A nanobody aimed at adenosylcobinamide kinase from Bacillaceae met a surface of mixed character. Part of it was a proline-rich loop, rigid and greasy. Beside that ran helices whose small and aromatic residues offered shallow packing, ringed by acidic and basic side chains. A binder here had to cover the greasy ground without leaving charges badly matched at the rim. Every structure and outcome described below was computed: a model's judgment of the predicted interface, not a laboratory measurement, decided how each variant ranked, and whether any of them truly binds is unknown.

Target sequence: MHFVSGGAFQGKRKWVNAYYSLTHTPHIWHCAYERPLPPPHDEKTASVVVLEGIEQWIRERFLPYTDEQKKAMMSYMNAWEQWEKEKERTVVWIGCDIGQGIVPIEAHERAWRDAVGWSYQQLARICSRVDYVWCGINEQIK
Starting nanobody: QVQLQESGGGLVQPGGSLRLSCAASGTGVTMAYMGWYRQAPGKERELVASILLDVTIEYAESVEGRFTISRDNVKNTLYLQMNSLKPEDTAMYYCRDYNSGSWGQGTQVTVSS

In silico complex, binder last:
Amino acid sequence: MHFVSGGAFQGKRKWVNAYYSLTHTPHIWHCAYERPLPPPHDEKTASVVVLEGIEQWIRERFLPYTDEQKKAMMSYMNAWEQWEKEKERTVVWIGCDIGQGIVPIEAHERAWRDAVGWSYQQLARICSRVDYVWCGINEQIK
Amino acid sequence: QVQLQESGGGLVQPGGSLRLSCAASGTGVTMAYMGWYRQAPGKERELVASILLDVTIEYAESVEGRFTISRDNVKNTLYLQMNSLKPEDTAMYYCRDYNSGSWGQGTQVTVSS
């Protein structure tokens, strides 16, 4: 799997589109701001699945971030890895870097930042490739 | 190797109820992330409901409020309670284990007068 991170409005979507040539590639794009958490689906025509906005799915479905929610997030990531392995296809995770700036005063915003931070560490470990996108330019970290 | 077997399908009148079961067996069964899908003739297989541990349940819009997904981890069995059945619910219903990628063979549900 491929994990792509970076700040808001840094060109992550555009970079992923160009990198995978998605205008010419069978793909599905799931955006967390447009839909609930998608389970892995057997898309016979999709070569690439993009899971954009994992930070928002964490906010909506995985708080409070206890041990049960951590196990659930790991099971979710593993399910998509299993889906990728079954055929010649690629899962791409896009996550906004929300850990920058002043630490939030409100406890629920801190809990969200902590949950996202933990989840991104797991994605970075599981994914075979990791990129950070800043001002439309990638840096391959893994 | 996870093996899945669905049961509980049948013929029912509109407004009726059915309970589907999916028994999981074999090595590596966790029940951690499971789903129900359905396929009507000439249509693609569509998600009906999914359950991820005790953290989240997702339903298709067309079944929300009528269907309930649940599981029994002791029996390694997934359930789908289907209430207020409509003719458009007529399909082959499949169980999926997302972590193993296994599918069941399906159970037919037919809703007609």

Residues are numbered sequentially along each chain, so antibody numbering schemes do not apply. In the starting model, the binder's Y33 (CDR1), L52 (CDR2) and Y98 (CDR3) covered the target's prolines P39 and P40 and the helix residues A72, Y76 and A79. Around them, the binder's E58 paired with the target's R61, and its R96 with the target's E86.

The variant T56P altered CDR2, where the binder's T56 only grazed the target's L37 and R61. It ranked lower than the starting design, which was kept. P56 made no lasting contact, and the whole pose shifted: Y33 came away from the target's P39, and Y37 lost its side-chain hydrogen bond to the backbone of P40. Proline's stiffness may have disturbed the loop.

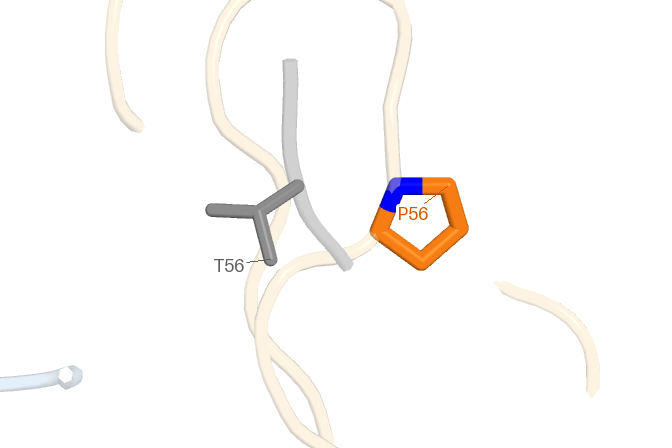
Close-up of T56P on the earlier binder laid over the new pose, with the old side chain gray, the new one orange and target residues in blue, though none lies close enough to be drawn. Only one of the repeated predictions is pictured each time, with dashes for its possible hydrogen bonds; the discussion ignores those that don't recur across predictions.

At the same position, T56I replaced the small polar threonine, with its slight contacts to L37 and R61, by a larger greasy side chain. The change was predicted to stabilize the complex, and I56 was carried forward. It now lay against the target's R61 and F62, and the likely gain was hydrophobic contact with the F62 ring.

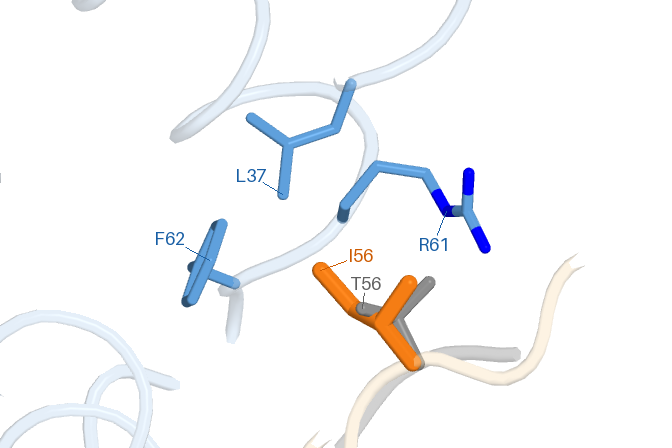
Close-up of T56I beside the target's L37, R61 and F62.

Next came G101Q, in CDR3, where the binder's glycine had no side chain and only brushed the target's Q82 and E86. The variant ranked level with the best design so far, so G101 stayed. Q101 did reach further, hydrogen-bonding to the backbone of A79 and touching Q82, W83 and E86, but the neighboring S100 lost its backbone hydrogen bond to Q82. Gain and loss may have offset each other.

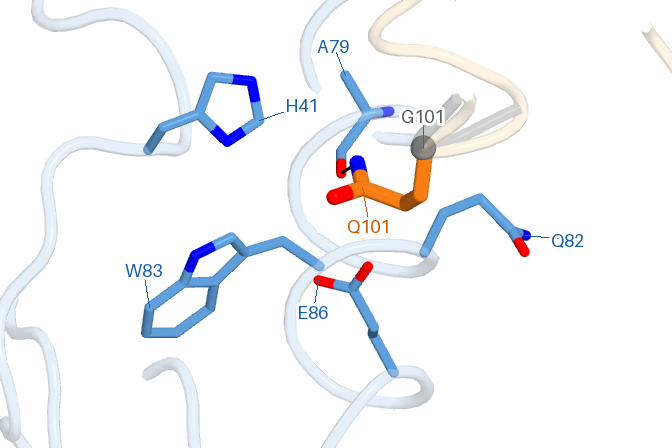
Close-up of G101Q near the target's H41, A79, Q82, W83 and E86.

Y33S cut a large CDR1 side chain down to a small polar one. The binder's Y33 had been nestled among the target's P39, P40, Y76 and A79. The variant was computed to be strongly unfavorable and was dropped. The model could not settle on a trustworthy placement, so there are no new contacts to read; losing the broad aromatic surface is a plausible cause.

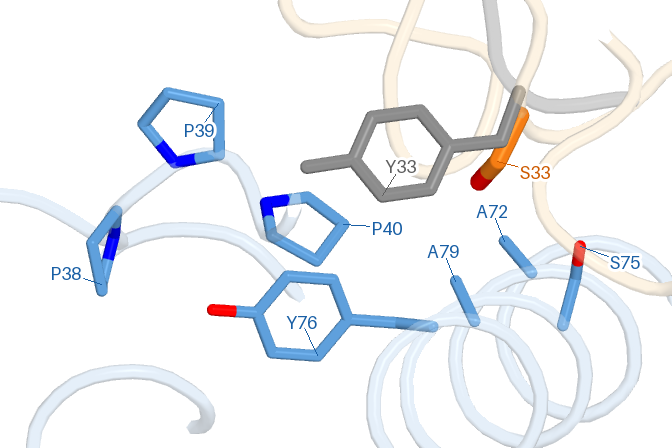
Close-up of Y33S with the target's prolines P38, P39 and P40 and helix residues A72, S75, Y76 and A79.

L52W enlarged a CDR2 residue at the center of the interface, where the binder's leucine touched the target's F62, A72 and Y76. It ranked far lower, and L52 was retained. Again the model gave no reliable pose. Tryptophan may simply have been too bulky for the space leucine had filled.

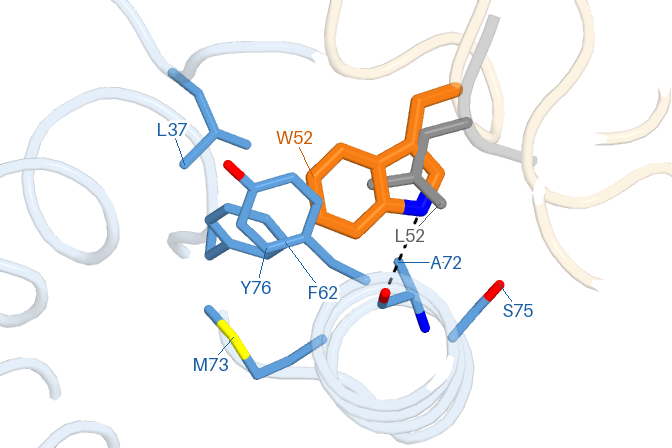
Close-up of L52W around the target's L37, F62, A72, M73, S75 and Y76.

I57W also brought tryptophan into CDR2, this time at a residue that had made only slight contact with the target's R61. This change was predicted to destabilize the complex, and it was not kept. W57 gained plenty of contact, with L37, P38, P39 and Y76, yet the pose moved, and the binder's Y33 and L47 both lost their hold on P39. The bulky ring probably took ground that other residues had been using.

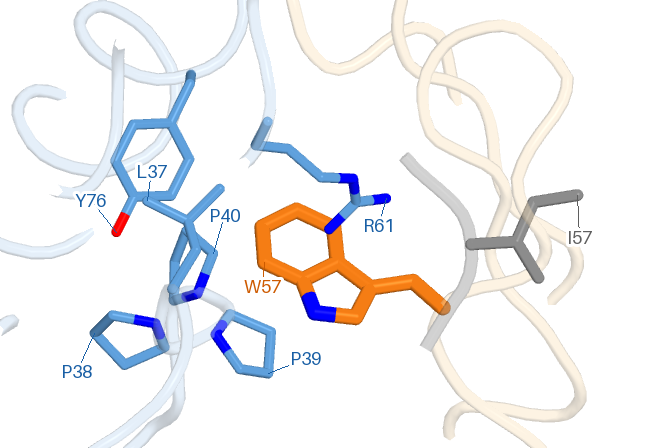
Close-up of I57W against the target's L37, P38, P39, P40, R61 and Y76.

Y98T turned to the tip of CDR3, where the binder's tyrosine lay over the target's P39 and P40. The smaller, non-aromatic threonine was computed to be very unfavorable, and Y98 remained. T98 still met P40 but not P39. Elsewhere, R96 gave up its salt bridge with E86, although its side chain found the backbone of P40 instead. The likely reason is that threonine covered too little of the proline surface.

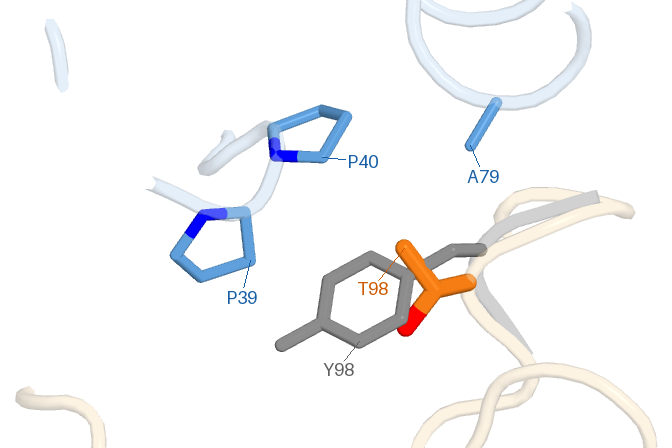
Close-up of Y98T at the target's P39, P40 and A79.

Y33F was a subtler test of CDR1, removing only the hydroxyl from the tyrosine that touched P39, P40, Y76 and A79. Even so, it ranked far below the best design so far, and Y33 stayed. F33 kept all four of those contacts. L47 lost its contact with P39 and V55 its contact with F62, but these changes hardly explain so large a drop. The hydroxyl evidently mattered to the model, for reasons the contacts do not show.

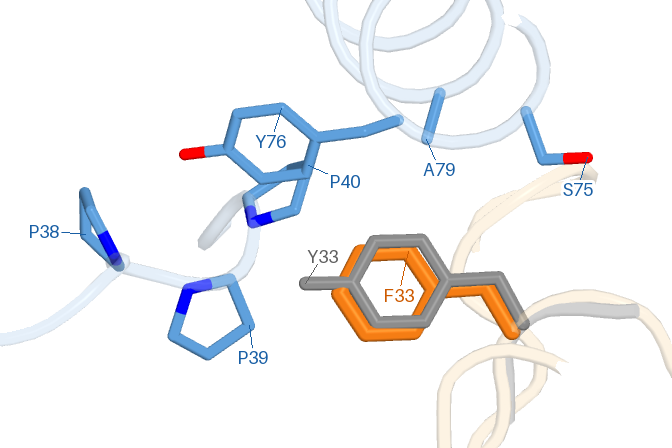
Close-up of Y33F among the target's P38, P39, P40, S75, Y76 and A79.

N99I exchanged a polar CDR3 residue for a greasy one, at the cost of the hydrogen bond from the asparagine side chain to the backbone of the target's S75. The variant ranked higher, and I99 joined I56 in the best design so far. The new side chain rested against S75. Perhaps a hydrophobic residue was easier to bury here than an amide, even with one hydrogen bond gone.

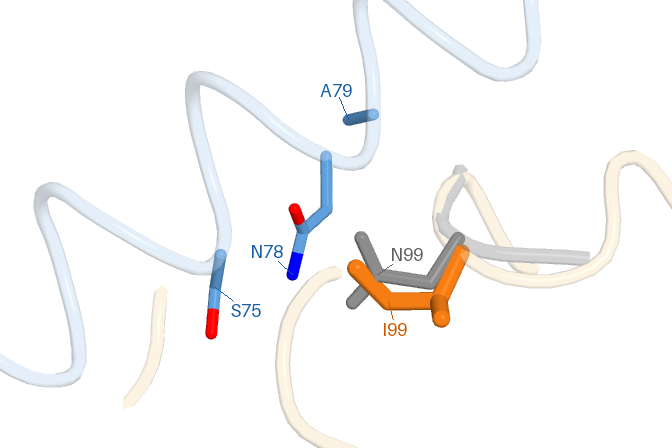
Close-up of N99I near the target's S75, N78 and A79.

With I99 in place, G101Q was tried again, replacing the glycine that lightly met Q82 and E86. The outcome was once more a near tie, and G101 was kept. Q101 regained its bond to the backbone of A79 and its contacts with Q82, W83 and E86, while I99 also reached N78 and A79. Against that, Y37 lost its bond to the backbone of P40, and R96 its salt bridge with E86, so the balance again looked even.

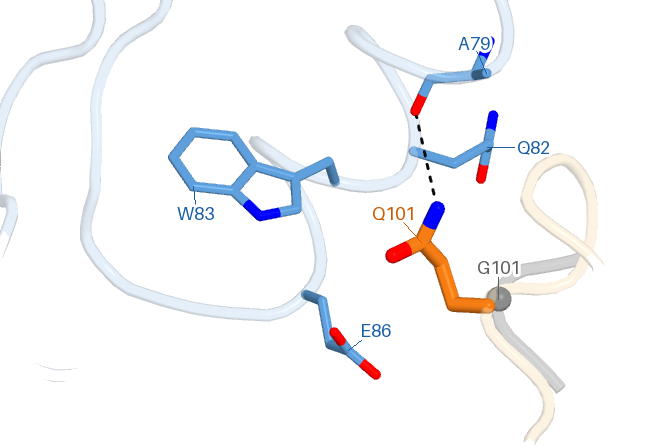
Close-up of G101Q in the updated design, with the target's A79, Q82, W83 and E86.

E58H, in CDR2, removed the negative charge that had paired with the target's R61. The variant held level, neither favorable nor unfavorable to any clear degree, and E58 was left in place. H58 made no lasting contact of its own. That suggests the model gave this salt bridge little weight, perhaps because it lay at the rim.

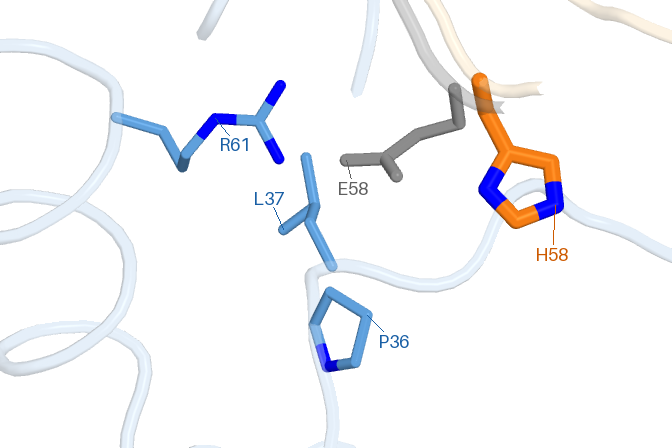
Close-up of E58H by the target's P36, L37 and R61.

Y98F revisited the CDR3 tyrosine on P39 and P40, this time keeping the ring and dropping the hydroxyl. It ranked about the same, and Y98 stayed. F98 touched P40 but no longer P39, and Y37 lost its bond to the backbone of P40, while I99 gained contact with A79. Set beside Y98T, this suggests that the aromatic ring counted here and the hydroxyl did not.

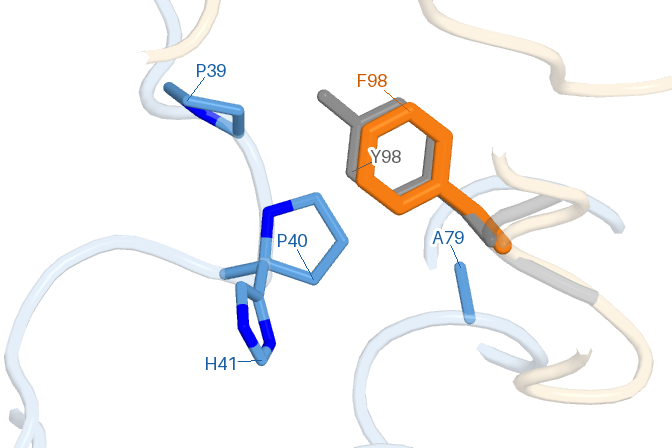
Close-up of Y98F over the target's P39, P40, H41 and A79.

I56E put a negative charge where the binder's isoleucine had met R61 and F62. The variant was computed to be unfavorable, so I56 was retained. E56 did form a salt bridge with R61 and also touched L37, but contact with F62 was gone. The new charge pairing apparently did not repay the lost greasy contact.

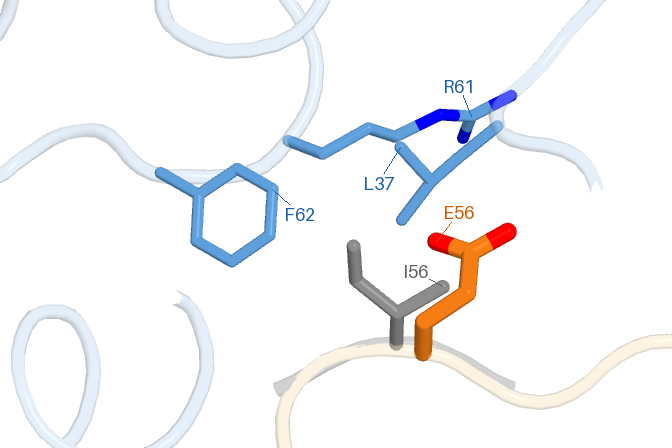
Close-up of I56E with the target's L37, R61 and F62.

L53Y gave CDR2 a larger, aromatic side chain in place of the leucine that lay along the target's E68, K71 and A72. No clear difference in rank followed, and L53 was kept. Y53 touched the same three residues, and D54 gained a backbone hydrogen bond to E68. With contacts so alike, a tie is unsurprising.

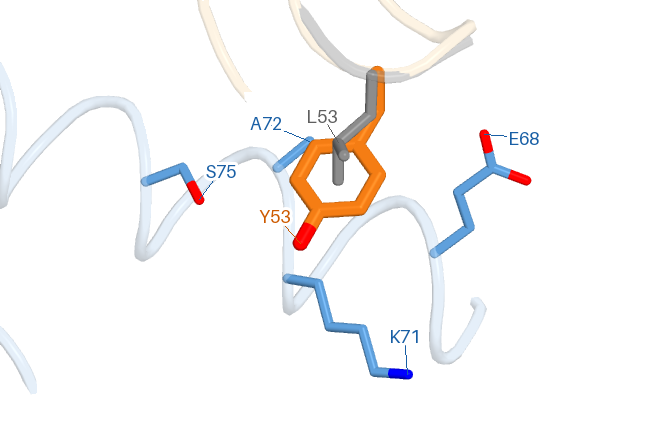
Close-up of L53Y along the target's E68, K71, A72 and S75.

G101Y placed a large ring at the CDR3 glycine, which had only light contact with Q82 and E86. This too came out even, and G101 stayed. Y101 hydrogen-bonded to D42 and R89 and lay against D42, Q82, W83 and E86. Meanwhile R96 swapped its salt bridge from E86 to D42, and S100 lost its backbone bond to Q82, so the new contacts may only have replaced old ones.

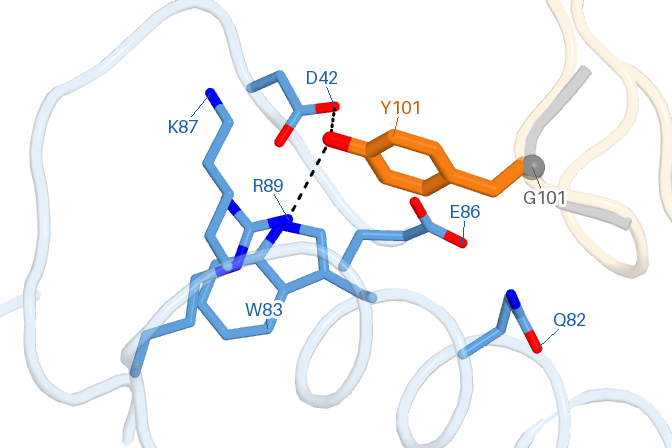
Close-up of G101Y among the target's D42, Q82, W83, E86, K87 and R89.

L52V trimmed the central CDR2 leucine, which touched F62, A72 and Y76, to a slightly shorter greasy residue. It was predicted to destabilize the complex severely, and L52 was kept. The model found no dependable pose. Valine probably reached less far into the space that leucine had filled.

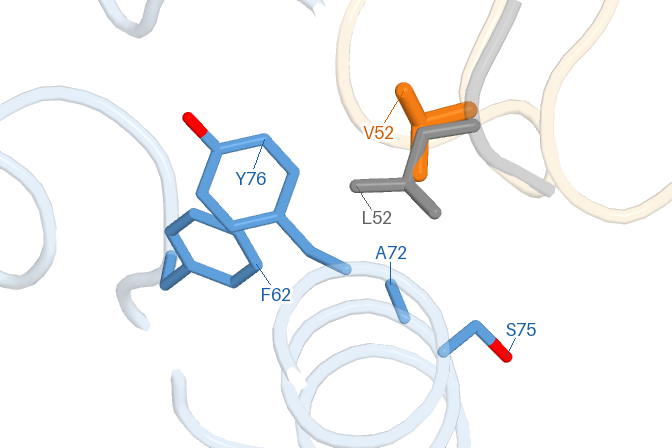
Close-up of L52V by the target's F62, A72, S75 and Y76.

The best design overall therefore carried two changes, T56I and N99I, and ranked far above the starting nanobody.

Final nanobody: QVQLQESGGGLVQPGGSLRLSCAASGTGVTMAYMGWYRQAPGKERELVASILLDVIIEYAESVEGRFTISRDNVKNTLYLQMNSLKPEDTAMYYCRDYISGSWGQGTQVTVSS

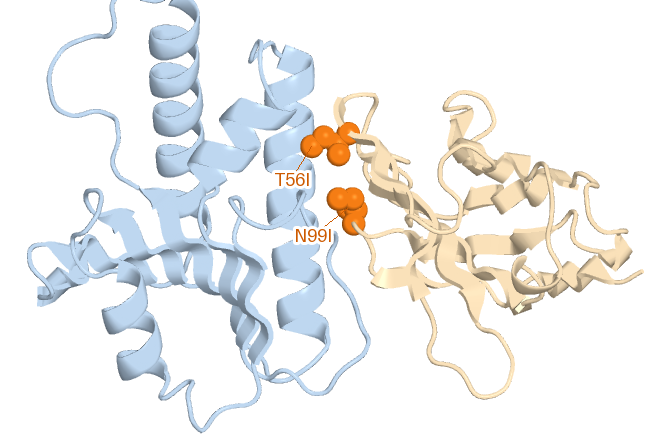
The whole final complex, with the target in pale blue, the binder in pale orange and the side chains that differ from the start as orange spheres.

What the predictions favor at this target is a greasy, well-fitted core. Y33 faced P39, P40, Y76 and A79 and should stay tyrosine, since neither serine nor phenylalanine was tolerated, though the need for its hydroxyl remains unexplained. L52, set against F62, A72 and Y76, should stay leucine, as both a larger and a smaller side chain failed. Position 98 wants an aromatic ring over the prolines, and tyrosine and phenylalanine served equally well.

Around that core, position 56 favored a hydrophobic side chain that reaches F62; proline and glutamate there ranked lower. Position 99 favored isoleucine over asparagine beside S75. Positions 53, 58 and 101 tolerated the changes tried, so they may offer room for adjusting other properties. The things to avoid are a tryptophan at 57, which came with a shifted pose, and the assumption that an added hydrogen bond or salt bridge must help: at positions 56 and 101, new polar contacts brought no predicted gain.